The target is an SRPBCC family protein from Nitrososphaerota, possibly one domain of a longer chain. Its site spans β-strands, an adjoining helix and nearby loop residues, mixing hydrophobic side chains with lysines, an arginine and some acidic groups.

Target sequence: MEPKFFHSGIVKKAVIIKAPMGKIWEKISKIAELSWLVGVKKTIFKSKTKQGVDTIRKITFDDGNIIEEHIVGWKKERYFSYIATSGLPLRAYHATISLKPLSKMTCQVTWQSYLNSEEMTKKQFSEFLHFMNSFYNDSLRNLKYSLEH

Starting binder, an 82-residue minibinder: MKLDVDELYKMAMENVAKLVKELKEYMNSIKSLDDDEKEDVNYLLELLYGLVTKGEGSEEQLKMIIQTIADILKEGAEKDAQ

This is the structural model for those sequences.
């Protein structure tokens, strides 16, 4: 028997980017310009705003999946946080992308999320977490490359 | 031992380099760190070395860099232990 439950988890990945904090923030704060995210086809705003709390973005991925996200936290050159309202097998998803400047030309970027799943087996949730960890890691490495080259 | 200022300065810089070398060796012993994570740590160690040997960086900044290195290494070591 493969029992199904609601599962909780954390995804956390970080990267060291050899760029000023302001340049990194300029890139990531344009939250519909997601060429650095793996597999994004297009992103549109569903809100009048394009930055800050209450901004809503709708991300279409190359595989046809569509995720709607609402910005719920925003501090210029420090962090932004968001929730997903559709498009993931999750009842709750809260994520933060944050910056920790280490020198004028070096910053750590961290992407951390808290997840509560839809009903699924432990194996299914573990596979989903593995996918999310890889997605964060690969996307952050793309961001690093785009800012350092 | 002669008190040669240039030689004493050289010895001090060599000790900082030895510390960086020892941290790199520890990093390389951590199996769960991938090449990208090792590249990040190597860069941070070089940044730390450069700031210390040039007499640059506040105590707060240097400790932040050291803490960042330590956090990466600790997370990798914890994964190795699982």

The binder's third helix lies against target I16, K18, R141 and K144, and its fourth meets target K100 and L102. All structures here are modeled, and every effect on binding is an estimate untested by experiment. Replacements are always in the binder, and each mutant is built on and compared with the current lead, initially the starting design.

## Mutant 1: T68N

Binder T68, in the fourth helix, hydrogen-bonds to target K100 and rests against L102. Can asparagine, also polar, take its place?

Prediction: T68N scores far below the starting design. The binder adopts another pose, with N68 touching target I66 and hydrogen-bonding to the G64 backbone. Losing threonine's methyl group beside L102 may be the cause.

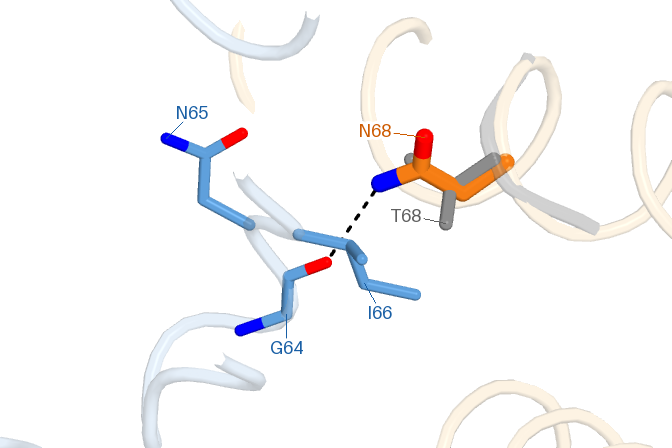
T68N near target G64, N65 and I66, with the old binder laid onto the new pose; old side chains are gray, new ones orange and target residues blue. Only one of the repeated predictions is pictured each time, with dashes for its possible hydrogen bonds; a bond that most other predictions lack is treated as absent in the text.

## Mutant 2: Y43D

Binder Y43, in the third helix, lies against target K18 and T106, hydrogen-bonding to the latter. What happens when a small acid replaces the ring?

Prediction: Y43D is expected to strengthen binding and becomes the current lead. D43 forms salt bridges with target K18 and K144, which probably outweigh repulsion from nearby E148. Binder D36 gains hydrogen bonds to target N137 and R141, while binder D40 loses its bridge to K144 and T68 its bond to K100.

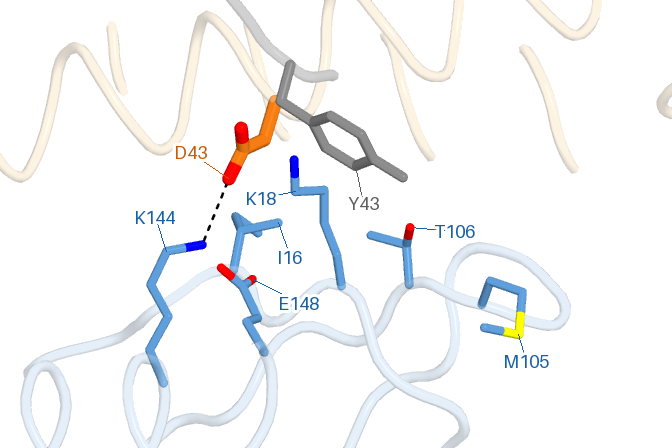
Y43D among target residues including K18, T106, K144 and E148.

## Mutant 3: E46F/L47K

In the third helix, binder E46 grazes target K18, and L47 sits against target L102, S103 and T106. How do an aromatic ring and a positive charge fare here?

Prediction: The mutant scores far below the lead, with no reliable pose. Lysine may suit the surface around L102 poorly, though the two effects cannot be separated.

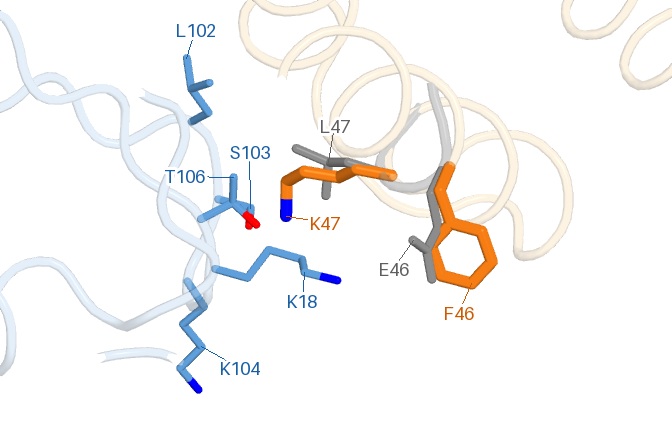
E46F/L47K laid onto the earlier pose, near target K18, L102, S103 and T106.

## Mutant 4: I66L/T68I

Binder I66 has no steady target contact, and T68 now only brushes target I16, K100, L102 and Q108. What does this more hydrophobic pair do?

Prediction: It scores above the lead, and both replacements carry forward. I68 packs against target L102 and Q108, while L66 still lacks a steady partner. Better nonpolar packing at 68 is a plausible reason, although neither replacement is tested alone.

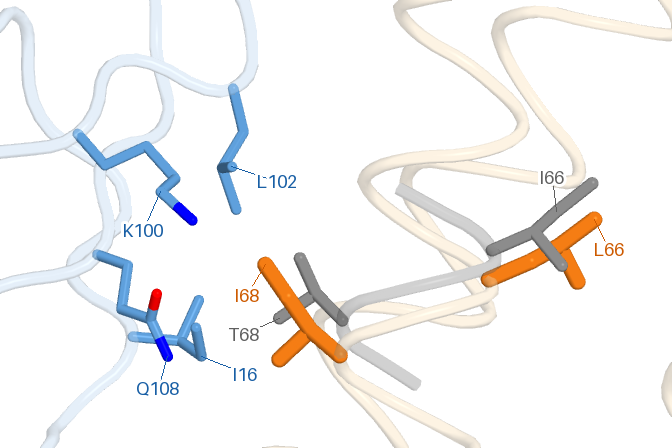
I66L/T68I with target I16, K100, L102 and Q108.

## Mutant 5: E46K

Binder E46 makes only glancing contact with target K18. Does reversing its charge matter?

Prediction: E46K is modeled to strengthen binding and becomes the current lead. K46 has no steady target contact, and binder L47 loses its packing against target L102, so the contacts leave this gain unexplained.

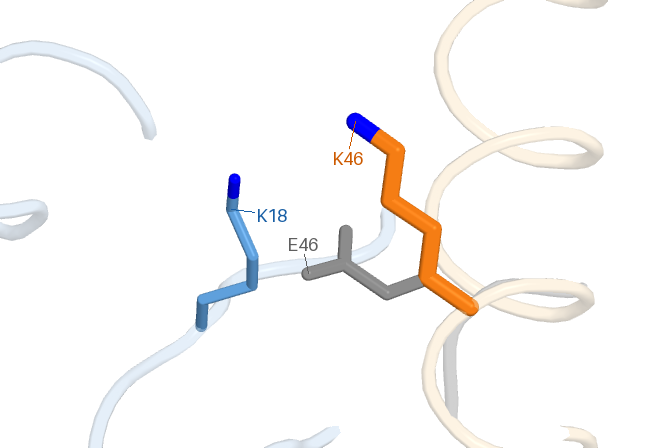
E46K beside target K18.

## Mutant 6: E39D/I65V

Binder E39, in the third helix, forms a salt bridge with target R141 and leans on K144. Binder I65, in the fourth, skims target L102. What follows from shortening both?

Prediction: The pair scores below the lead and is dropped. D39 bridges to target K144 instead of R141, and V65 has no steady contact. Reduced reach at either position could account for it.

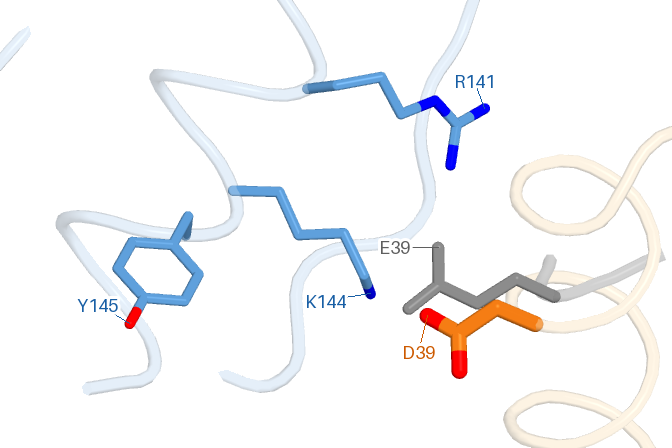
E39D with target R141, K144 and Y145.

## Mutant 7: D36E/L44W

Binder D36 hydrogen-bonds to target N137 and pairs with R141, close to the acidic D138. Binder L44 rests on target I16. How do larger side chains fit?

Prediction: This mutant falls far below the lead and docks differently. E36 has no steady partner, and W44 lies against target Y114. Tryptophan may be too bulky beside I16, or the longer acid may disturb the bonds at 36.

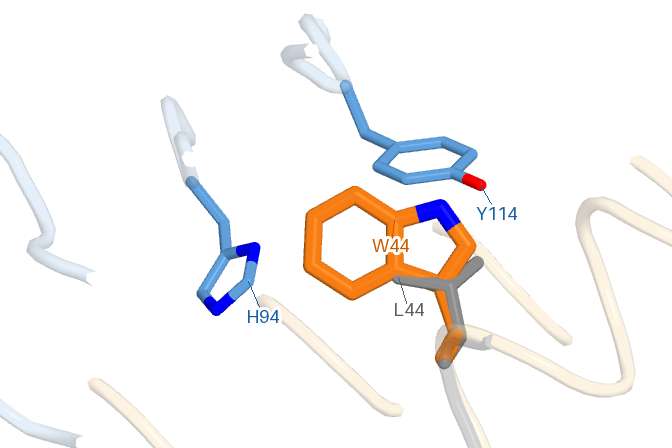
L44W near target H94 and Y114, with the old binder laid onto the new pose.

## Mutant 8: E39P/I65T

Binder E39 pairs with target R141, and I65 lightly touches target L102. What do proline and threonine bring?

Prediction: Together they are expected to weaken binding greatly. In a changed pose, P39 just grazes target Y79 and T65 has no steady contact. Proline removes the charge and may also distort the helix.

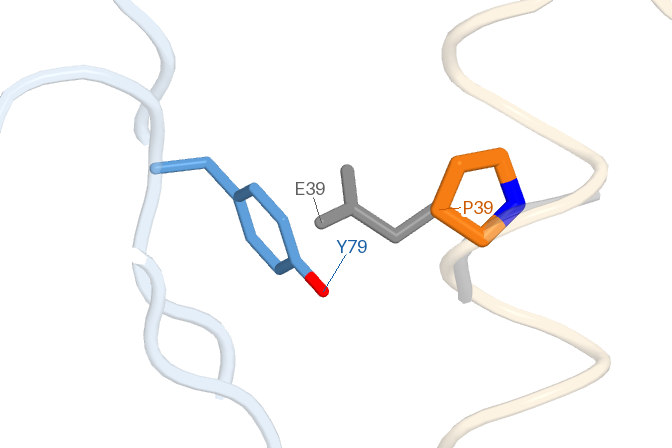
E39P near target Y79, with the old binder laid onto the new pose.

## Mutant 9: D36N/M64F

Binder D36 bonds to target N137 and R141, while M64, in the fourth helix, lies against target K100 and L102. Can a neutral amide and a ring serve instead?

Prediction: The mutant scores far below the lead, and no dependable pose emerges. Asparagine cannot form the salt bridge, and rigid phenylalanine may fit poorly; either could be responsible.

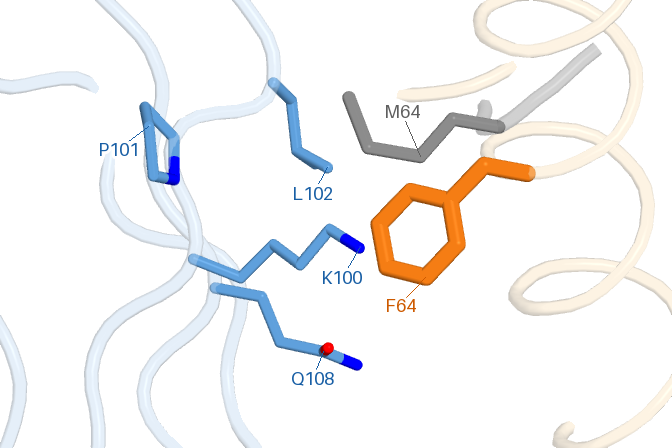
M64F with target K100, P101, L102 and Q108.

## Mutant 10: M64L

Binder M64 nestles against target K100 and L102. Is leucine, of similar size, interchangeable with it?

Prediction: M64L is estimated to weaken binding, so methionine stays. L64 touches the same two residues, so the contacts offer no clear cause. Perhaps a flexible, unbranched chain follows this surface better.

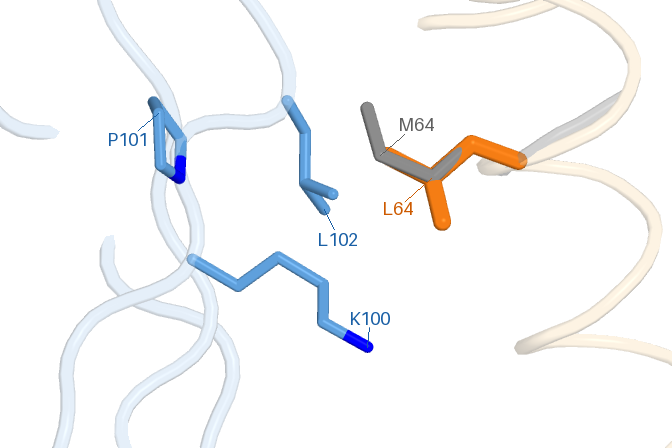
M64L with target K100, P101 and L102.

## Mutant 11: D40V/D43E

Binder D40 touches target V15 and I16, hydrogen-bonds to the I16 backbone and pairs with R141. Binder D43 bridges target K18 and K144. What if one acid turns nonpolar and the other lengthens?

Prediction: The score drops far below the lead's, and the pose is uncertain. Valine's side chain can make neither of D40's polar bonds, a likely cost, though E43 may contribute.

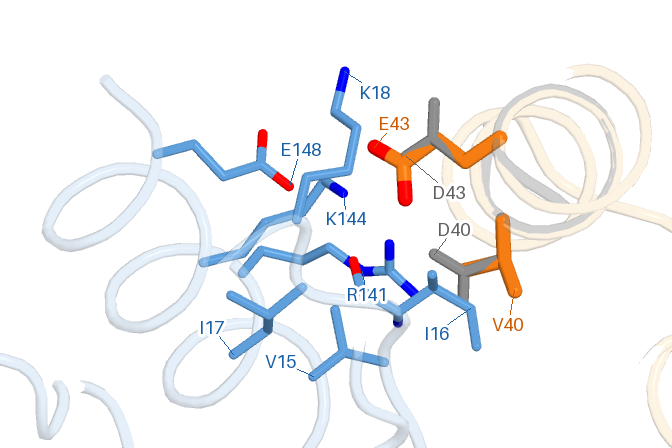
D40V/D43E laid onto the earlier pose, near target I16, K18, R141 and K144.

## Mutant 12: I68D

Binder I68 packs against target L102 and Q108, not far from K100. Does an acid suit this spot?

Prediction: I68D is modeled to weaken binding sharply. The binder relocates, with D68 hydrogen-bonding to target S8 and Y114. Burying a charge against L102 is probably unfavorable.

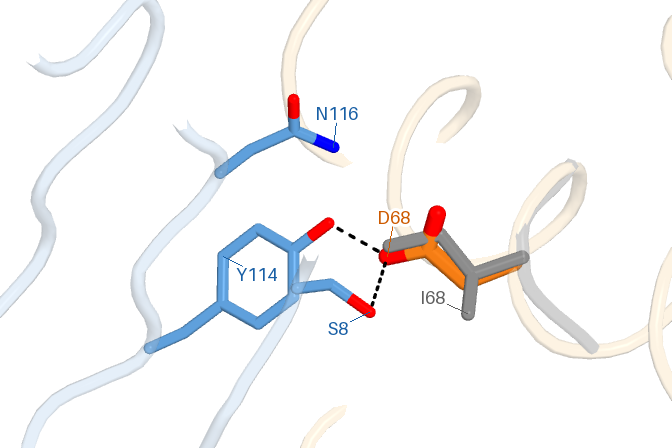
I68D near target S8, Y114 and N116, with the old binder laid onto the new pose.

## Mutant 13: I68N

Binder I68 offers target L102 and Q108 a nonpolar surface. How does an uncharged polar group compare?

Prediction: I68N scores far below the lead. N68 hydrogen-bonds to target Q108 but gives up the packing on L102, which suggests that nonpolar contact matters more here.

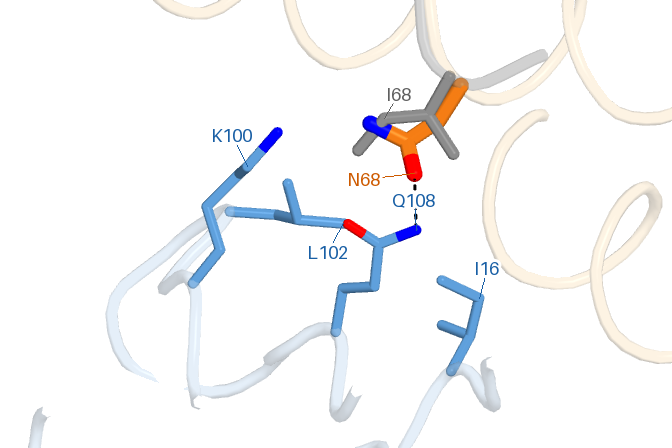
I68N with target I16, K100, L102 and Q108.

## Mutant 14: E39L/I65L

Binder E39 meets target R141 and K144, and I65 sits at the edge of target L102. Can leucine fill both roles?

Prediction: A large loss of binding is expected, with no trustworthy pose. Losing the salt bridge to R141 is a reasonable explanation, but L65's share is unknown.

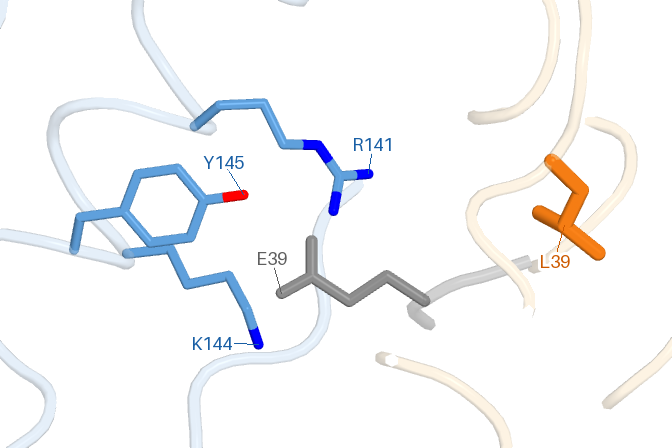
E39L laid onto the earlier pose, near target R141, K144 and Y145.

## Mutant 15: E39K/M64Y

Binder E39 faces target R141 and K144, while M64 covers target K100 and L102. What comes of a charge reversal plus an aromatic ring?

Prediction: The pair scores far below the lead and yields no convincing pose. K39 would face two positive residues, and tyrosine may crowd the space methionine fills.

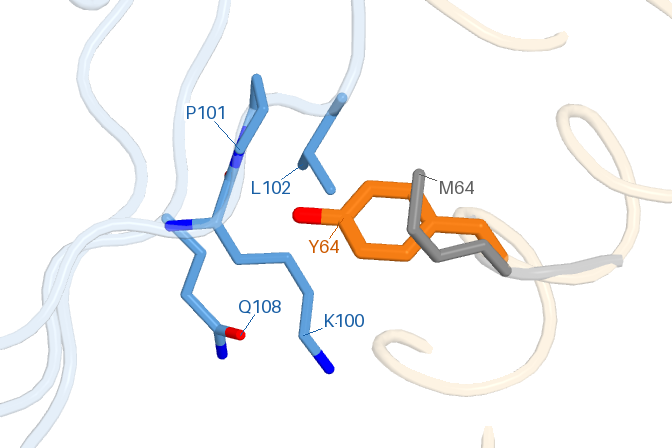
M64Y laid onto the earlier pose, near target K100, P101, L102 and Q108.

## Mutant 16: D36E/L44I

Binder D36 engages target N137 and R141, and L44 contacts target I16. What is the effect of two conservative replacements?

Prediction: They are estimated to weaken binding greatly. E36 keeps the salt bridge to target R141 but loses the hydrogen bonds, while I44 still touches I16. Binder E39 loses its contacts with R141 and K144, although D40 gains a bridge to K144. The charged network seems sensitive to geometry, but neither replacement is isolated.

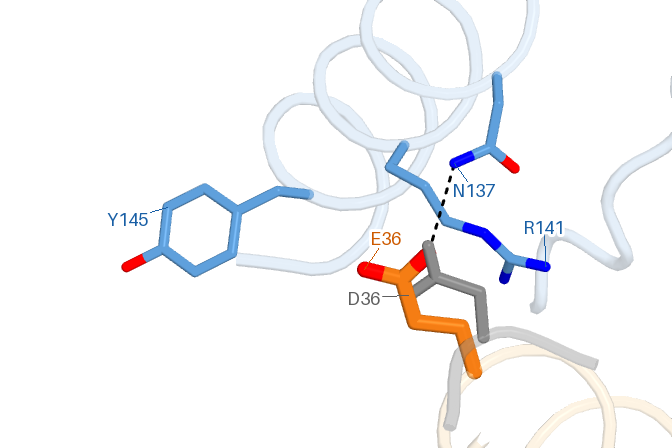
D36E with target N137, R141 and Y145.

## What the target wants

The best design is mutant 5, which carries Y43D/E46K/I66L/T68I and is predicted to bind far more strongly than the starting design, with a confidently modeled interface.

Final binder: MKLDVDELYKMAMENVAKLVKELKEYMNSIKSLDDDEKEDVNDLLKLLYGLVTKGEGSEEQLKMILQIIADILKEGAEKDAQ

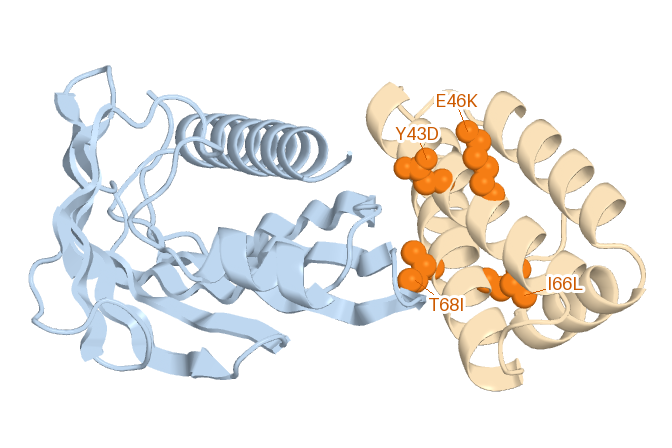
The final complex, target pale blue and binder pale orange, with side chains that differ from the start as orange spheres.

The predictions favor an acidic face on the binder's third helix. D36, E39 and D40 surround target R141, D40 also bonds to the target I16 backbone, and D43 bridges target K18 and K144. Only position 43 is tested singly, and there aspartate beats tyrosine.

Alongside, they favor medium-sized nonpolar side chains: binder L44 on target I16, L47 on S103 and T106, M64 on K100 and L102, and I68 on L102 and Q108. Binder Q61, never varied, adds a hydrogen bond to the target L102 backbone. Binder K46 and L66 are retained without steady contacts.

The models argue against asparagine or aspartate at 68 and leucine at 64. With less certainty, since these come in pairs, they also disfavor removing or resizing the four acids, aromatic rings at 44 or 64, and lysine at 47.